Target, the nucleoside-triphosphatase THEP1 from Rhodobacterales: MTLGYILAETRGEADRLLAELAARLQGEGRVVAGVVQSRAPSPGAHPCDMELAVLPEGPEIGISQRLGGGARGCRLDPASLEDAAVAVSARLSAGAEVLILNKFGAHEGSGRGFCPVLALALEQGIPALTAVNPRNLESFLAFTGGLETRLEADAHALHAWVEAALAR

Starting binder, a nanobody numbered sequentially along its chain: EVQLQASGGGLVQPGGSLRLSCAASGIIVSTVIMSWYRQAPGKQREVVATIFPSGSTIYQDSVEGRFTISRDMAKNTVYLQMNSLKPEDTAVYFCNARDLQGGIRQYWGQGTQVTVSS

Folding the sequences together gives this model.
């Protein structure tokens, strides 16, 4: 199957693994499209502050919106998310070999955000890798319909899976 | 209203062939992801073949080379040609449509029984 995912149980771990994978694949000469976290959260930063890099050549986008000082959760900026999705779709059509998406979230569960990008990669047989928060797993599995592969959150396993998918 | 009507199951000897049909109404089969699933007694439902809007196909390893998914646009129907059938292919077969435009929506047909037995 050409769609892999890791379960994002530890804050920041999946983001780091996917960003490192993308950098490694690019350093090996692969054409990588997608979105990865460009800045790791710092201990003092608000949990919802994040910057994403659109691959392969930017831009970097702030897609988080804060909800006051309460513990209400993070809200993604829909306009920035849609802009990034358009850019990634264009890069898939331009010959990207691998799609890496930092996560499949609530927007994707509703068919928005990067969901159309992921659908395009799946349809075109382009290997795709994402991270899924447990709360969104049911929506993700409904989207994939059994075409997915669960992967270990391990840098070697992720790279090996991508290379195996590319060899097909 | 979207409806998927699966048919074509039956009893066949090992090595035999069957062709399943899934007639669709309320959607156009070339605009959605169409799949055949199967469920053997006591087992979880599993995808065996998928055809994408582009016409690209994917198969489960255990059926690749033996099963062929196809569609007839004029009849708005998806087929599963099953050749070289084995006892382990015995299951209820379901067709499924996934419409990813504007949301994640999926639709299931009624099952059709395939039994491969001497």
């Amino acid at each position: 199957m050409t769609l892999g995912y890791i379960l994002a149980e530890t804050r920041g771990e999946a983001d780091r693994l996917l960003a490192e994978l993308a950098a490694r694949l690019q350093g090996e000469g692969r054409v990588v499209a997608g979105v990865v976290q460009s800045r790791a959260p710092s201990p003092g930063a608000h949990p919802c502050d994040m910057e994403l890099a659109v691959l392969p050549e930017g831009p970097e986008i702030g897609i988080s919106q804060r909800l006051g000082g309460g513990a209400r959760g993070c809200r993604l900026d829909p306009a920035s998310l849609e802009d990034a999705a358009v850019a990634v779709s264009a890069r898939l059509s331009a010959g990207a070999e691998v799609l890496i998406l930092n996560k499949f979230g609530a927007h994707e569960g509703s068919g928005r955000g990067f969901c159309p990008v992921l659908a395009l990669a799946l349809e075109q047989g382009i290997p795709a890798l994402t991270a899924v928060n447990p709360r969104n797993l049911e929506s993700f599995l409904a989207f994939t319909g059994g075409l997915e592969t669960r992967l270990e959150a391990d840098a070697h396993a992720l790279h090996a899976w991508v290379e195996a998918a590319l060899a097909r | 209203e979207v409806q998927l009507q699966a048919s074509g199951g039956g009893l066949v000897q090992p090595g035999g062939s069957l062709r399943l049909s899934c007639a669709a109404s309320g959607i156009i089969v070339s605009t959605v992801i169409m799949s055949w699933y199967r469920q053997a007694p006591g087992k979880q439902r599993e995808v065996v073949a998928t055809i994408f809007p582009s016409g690209s196909t994917i198969y489960q390893d255990s059926v690749e080379g033996r099963f062929t998914i196809s569609r007839d646009m004029a009849k708005n129907t998806v087929y599963l040609q099953m050749n070289s059938l084995k006892p382990e292919d015995t299951a209820v077969y379901f067709c499924n449509a996934r419409d990813l435009q504007g949301g994640i929506r999926q639709y299931w047909g009624q099952g059709t029984q395939v039994t491969v037995s001497s």

The site comprises the target's helical stretches around Gly109, Glu123 and Phe143, plus the loop from Gly145 to Leu147. At the outset, the binder's CDR2 meets Leu122 and Glu123, its CDR3 reaches Phe143, and its framework rests on that loop. Nothing here is measured: all structures and binding effects are computed predictions.

## Candidate 1

Problem: Would ordering isoleucine in place of Pro53 and tyrosine in place of Ser54, both in CDR2, give me a better predicted binder?

Solution: No, a worse one. Originally, Pro53 grazes the target's Glu123 and Ser54 hydrogen-bonds to it through the backbone. The variant has no reliable pose, so the contacts cannot single out either edit.

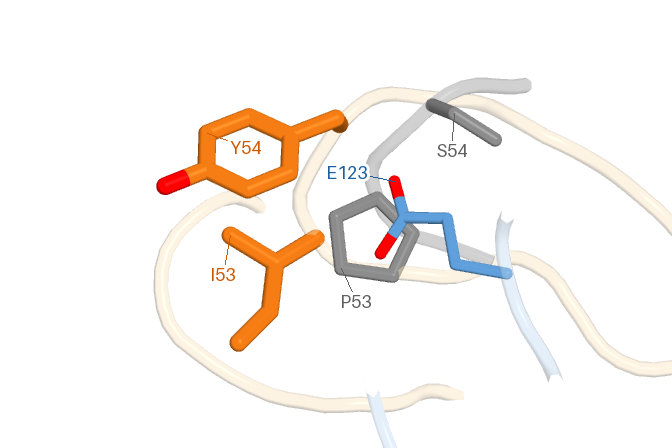
Positions 53 and 54 change to isoleucine and tyrosine near Glu123, with old side chains gray, new ones orange and the target blue. These views use one predicted model apiece and draw its polar contacts as dashes; the text follows the consensus of the predictions, so the two can differ.

## Candidate 2

Problem: Would arginine in place of Pro53 bind better or worse than the best design so far?

Solution: Neither; it is predicted to be about the same. Despite its positive charge, arginine forms no lasting contact with the target's acidic Glu123. The binder's Arg98 also leaves the target's Gly145.

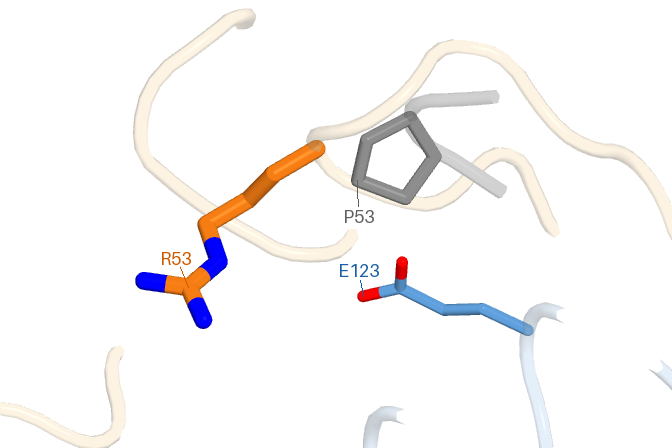
Arginine replaces Pro53 near the target's Glu123.

## Candidate 3

Problem: Is it correct that tyrosine in place of Phe52 (CDR2), with asparagine in place of Ile104 (CDR3), outperforms the best design so far?

Solution: Incorrect; it is predicted to underperform badly. Phe52 lies against the target's Leu122 and Glu123, and Ile104 against Gly109, Ala142 and Phe143. Added polarity may suit these largely nonpolar contacts poorly, but no dependable pose emerges to show it.

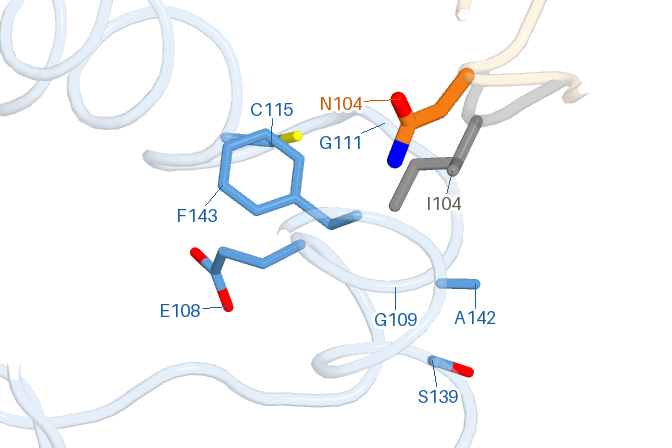
Asparagine replaces Ile104 near Gly109, Ala142 and Phe143, overlaid on the earlier pose.

## Candidate 4

Problem: Does tryptophan in place of Phe52, with arginine in place of Gln101 (CDR3), improve predicted binding?

Solution: Yes, and both edits carry forward. The larger ring keeps the target's Leu122 and Glu123 and adds Leu147, while position 101 holds no stable contact before or after. Extra hydrophobic packing is a plausible cause, though neither edit is tested alone.

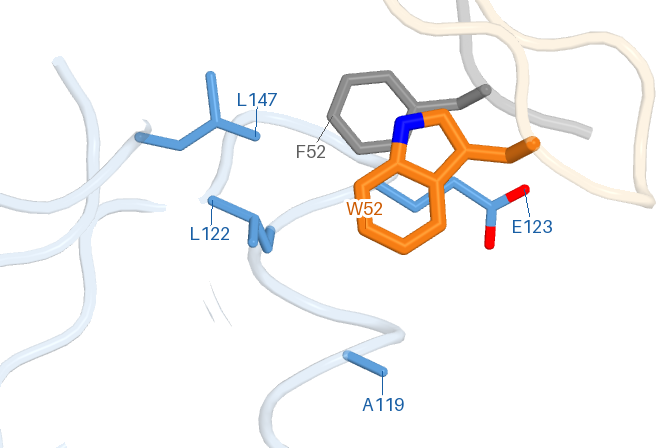
Tryptophan replaces Phe52 among Ala119, Leu122, Glu123 and Leu147.

## Candidate 5

Problem: True or false: glycine in place of Pro53 would outperform the best design so far.

Solution: True, by a large predicted margin, and it is kept. Neither residue holds a contact with the target, but the pose shifts. The binder's Trp52 gains Ala119 and a hydrogen bond to the backbone of Phe143, and its Ile33 settles against Phe143. In exchange, Trp52 leaves Glu123, and Ser54 and Arg98 lose hydrogen bonds to Glu123 and Phe143, respectively. Glycine's backbone freedom probably lets CDR2 reseat.

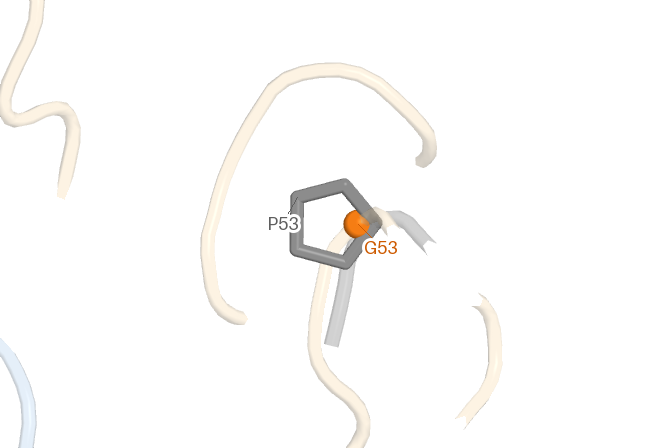
Glycine replaces Pro53, with the old binder overlaid on the new pose.

## Candidate 6

Problem: Would ordering threonine in place of Ser56 (CDR2) and phenylalanine in place of Leu100 (CDR3) give me a better predicted binder?

Solution: No, a far worse one. Leu100 touches the target's Ser110, Gly111, Ala142 and Phe143; phenylalanine keeps only Phe143. Position 56 retains Glu123 but loses Ala119. The pose shifts, taking the binder's Ile33 and Trp52 off Phe143.

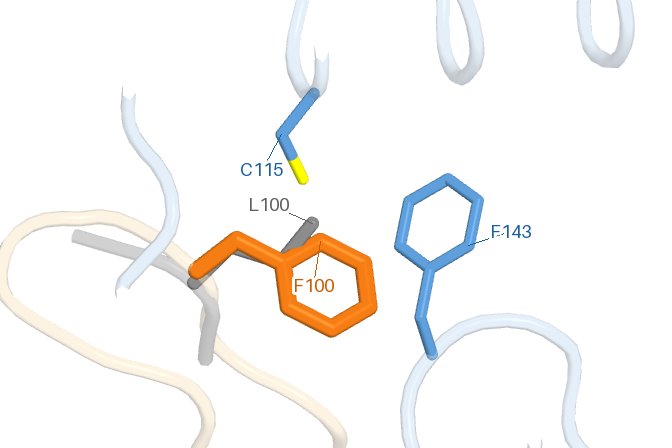
Phenylalanine replaces Leu100 near Cys115 and Phe143, with the old binder overlaid on the new pose.

## Candidate 7

Problem: Would threonine in place of Ile28 (CDR1) bind better or worse than the best design so far?

Solution: Neither; the prediction is about the same. Both side chains lack steady contact with the target, so polarity here seems to matter little.

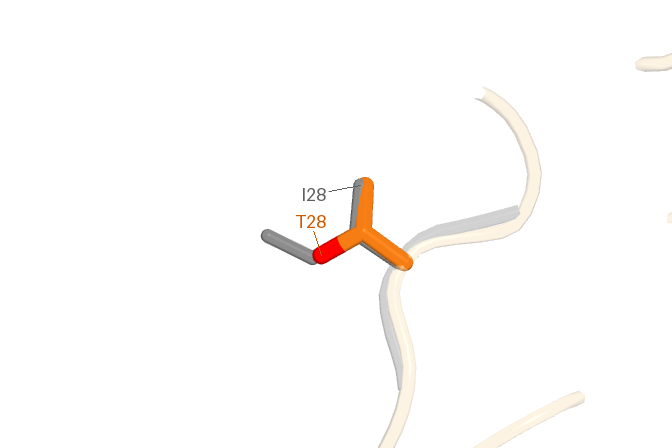
Threonine replaces Ile28, with no target residue nearby.

## Candidate 8

Problem: Is it correct that valine in place of Thr57 (CDR2), with phenylalanine in place of Leu100, outperforms the best design so far?

Solution: Incorrect; it is predicted to fall far short. Thr57 hydrogen-bonds to the target's Glu123 through backbone and side chain; valine, lacking a hydroxyl, loses contact altogether. Phe100 again keeps only Phe143, and the pose shifts as in candidate 6. This repetition suggests the ring fits poorly, though it is never tried alone.

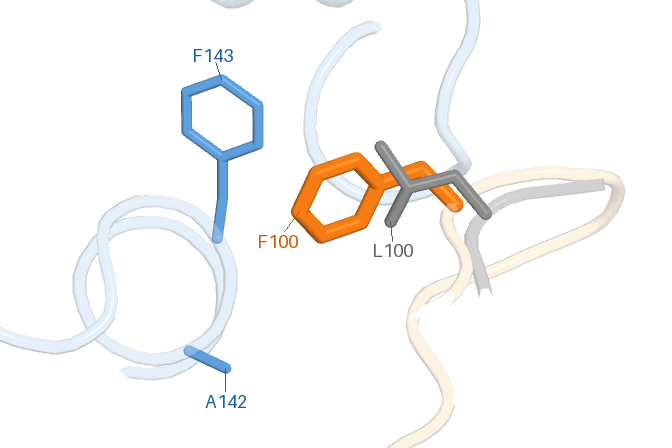
Phenylalanine replaces Leu100 beside Ala142 and Phe143, with the old binder overlaid on the new pose.

## Candidate 9

Problem: Does arginine in place of Ser56 improve predicted binding?

Solution: No, it makes it far worse. Serine nestles against the target's Ala119 and Glu123, whereas arginine reaches Gly125 instead. The pose moves, and the binder's Trp52 loses Ala119 and its hydrogen bond to Phe143. The long side chain is probably too bulky, even beside a glutamate.

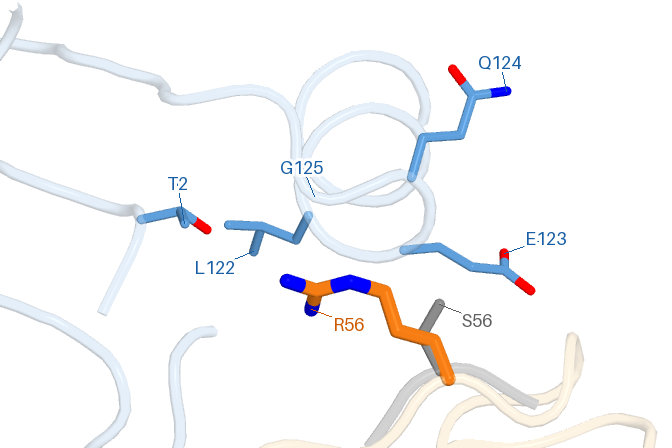
Arginine replaces Ser56 near Glu123 and Gly125, with the old binder overlaid on the new pose.

## Candidate 10

Problem: True or false: isoleucine in place of Tyr59 (CDR2), with glutamine in place of Arg98 (CDR3), would outperform the best design so far.

Solution: False, it is predicted to do far worse, with no trustworthy pose. Tyr59 has no stable target contact, but Arg98 rests on Ala142 and hydrogen-bonds to its backbone. The shorter glutamine may miss that reach, although Tyr59 could matter indirectly.

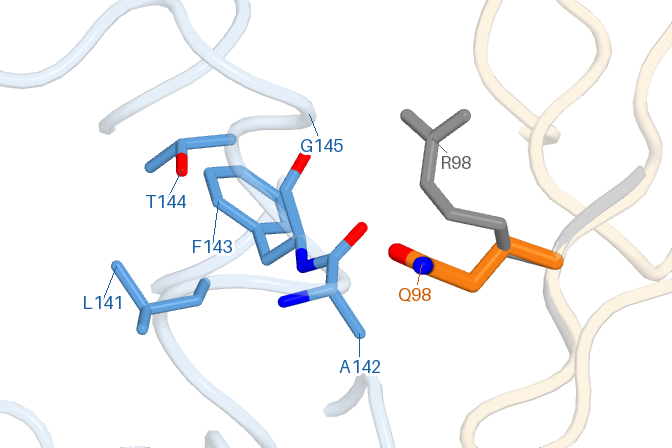
Glutamine replaces Arg98 near Ala142 and Phe143, overlaid on the earlier pose.

## Candidate 11

Problem: Would ordering threonine in place of Ser56 and valine in place of Ile104 give me a better predicted binder?

Solution: No, a worse one. Valine keeps the target's Glu138 and Ser139 and adds Ala142. Threonine keeps Ala119 and Glu123, but the neighbouring Thr57 loses a hydrogen bond to Glu123, perhaps disturbed by the extra methyl group.

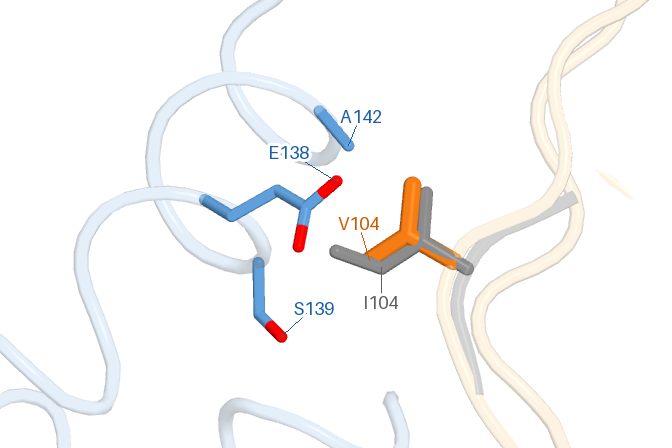
Valine replaces Ile104 beside Glu138, Ser139 and Ala142.

## Candidate 12

Problem: Would valine in place of both Ile58 (CDR2) and Ile104 bind better or worse than the best design so far?

Solution: Better, according to the prediction, and both edits stay. Val104 again adds the target's Ala142. Val58 keeps Leu122 but gives up Met1 and Leu147, so contacts alone do not clearly explain the gain. The result does suggest that Thr56 is the liability in candidate 11.

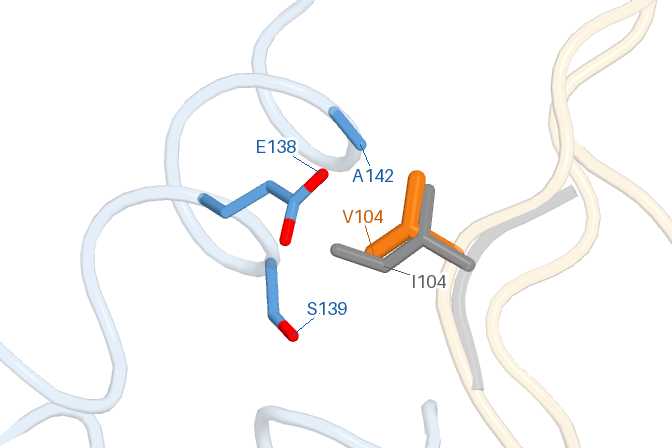
Valine stands in for Ile104 against Glu138, Ser139 and Ala142.

## Candidate 13

Problem: Is it correct that threonine in place of Ile28, with alanine in place of Ser56, outperforms the best design so far?

Solution: Incorrect; predicted performance is on par. Position 28 remains out of contact, and the small alanine meets the target's Ala119 and Glu123 as serine does.

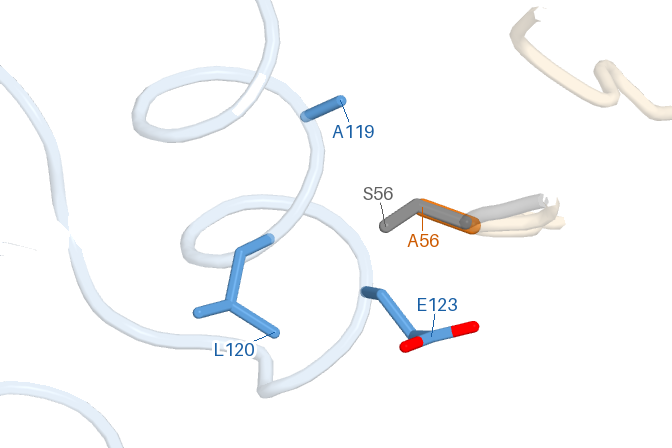
Alanine replaces Ser56 beside Ala119, Leu120 and Glu123.

## Candidate 14

Problem: Does phenylalanine in place of Ile33 (CDR1), with glycine in place of Leu100, improve predicted binding?

Solution: No, it makes it far worse, and no convincing pose is found. Both original residues press on the target's Phe143. Glycine removes a side chain and phenylalanine may crowd the spot; either could be responsible.

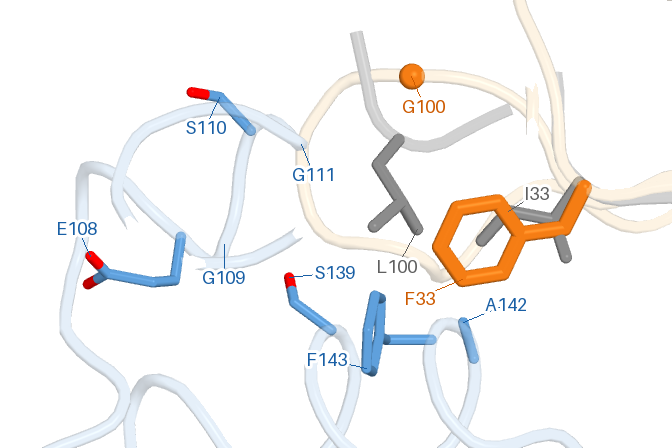
Phenylalanine replaces Ile33 and glycine replaces Leu100 around Phe143, overlaid on the earlier pose.

## Candidate 15

Problem: True or false: alanine in place of Ser56, alone, would outperform the best design so far.

Solution: False, the two are predicted to tie. Contacts with the target's Ala119 and Glu123 persist, so small size appears to matter more than the hydroxyl.

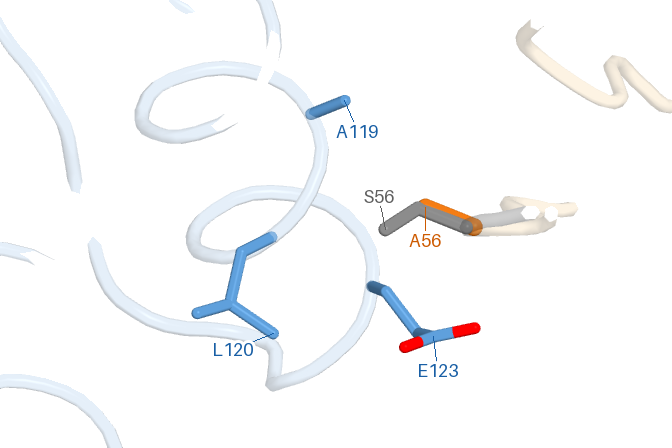
Alanine takes Ser56's position near Ala119, Leu120 and Glu123.

## Candidate 16

Problem: Would ordering lysine in place of Thr57 and asparagine in place of Leu100 give me a better predicted binder?

Solution: No, a worse one. Lysine keeps only the backbone hydrogen bond to the target's Glu123. Asparagine trades leucine's packing for a hydrogen bond to the backbone of Ser139, which apparently does not offset the combined losses.

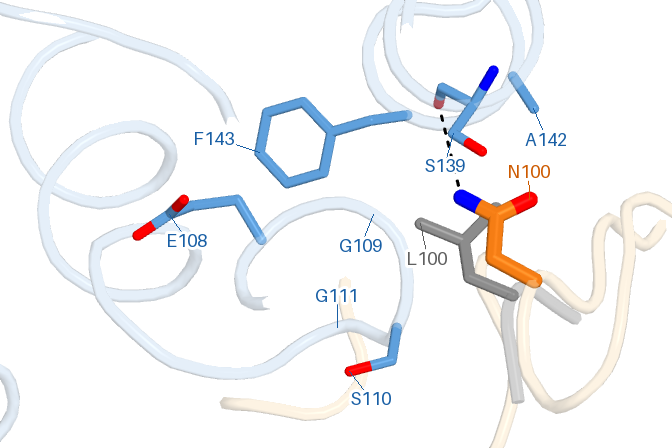
Asparagine replaces Leu100 near Ser110, Ser139, Ala142 and Phe143.

## What the target wants

The best design overall is candidate 12, carrying Trp52, Gly53, Val58, Arg101 and Val104, and predicted to bind far better than the start: EVQLQASGGGLVQPGGSLRLSCAASGIIVSTVIMSWYRQAPGKQREVVATIWGSGSTVYQDSVEGRFTISRDMAKNTVYLQMNSLKPEDTAVYFCNARDLRGGVRQYWGQGTQVTVSS

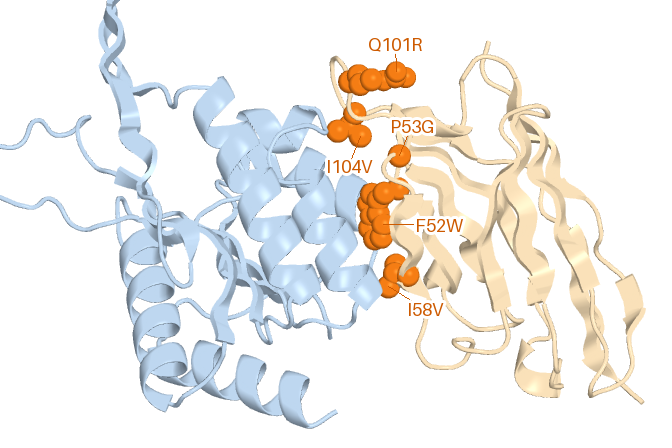
The final complex shows the target in pale blue, the binder in pale orange and changed side chains as orange spheres.

The predictions favor nonpolar packing around the target's Phe143, supplied by the binder's Ile33, Leu100 and Trp52. That tryptophan also covers Ala119, Leu122 and Leu147, apparently helped by a flexible Gly53. Compact valines at 58 and 104 suit Leu122 and Ala142, respectively. Hydrogen bonds complete the modelled interface: Thr57 to Glu123, and Tyr37, Trp52 and Arg98 to the backbones of Gly145, Phe143 and Ala142.

They also favor serine or alanine at binder position 56 and disfavor anything bulkier. Positive charge near Glu123 brings no predicted benefit. Replacing Ile33, Thr57, Arg98 or Leu100 is best avoided, though that evidence comes only from paired edits.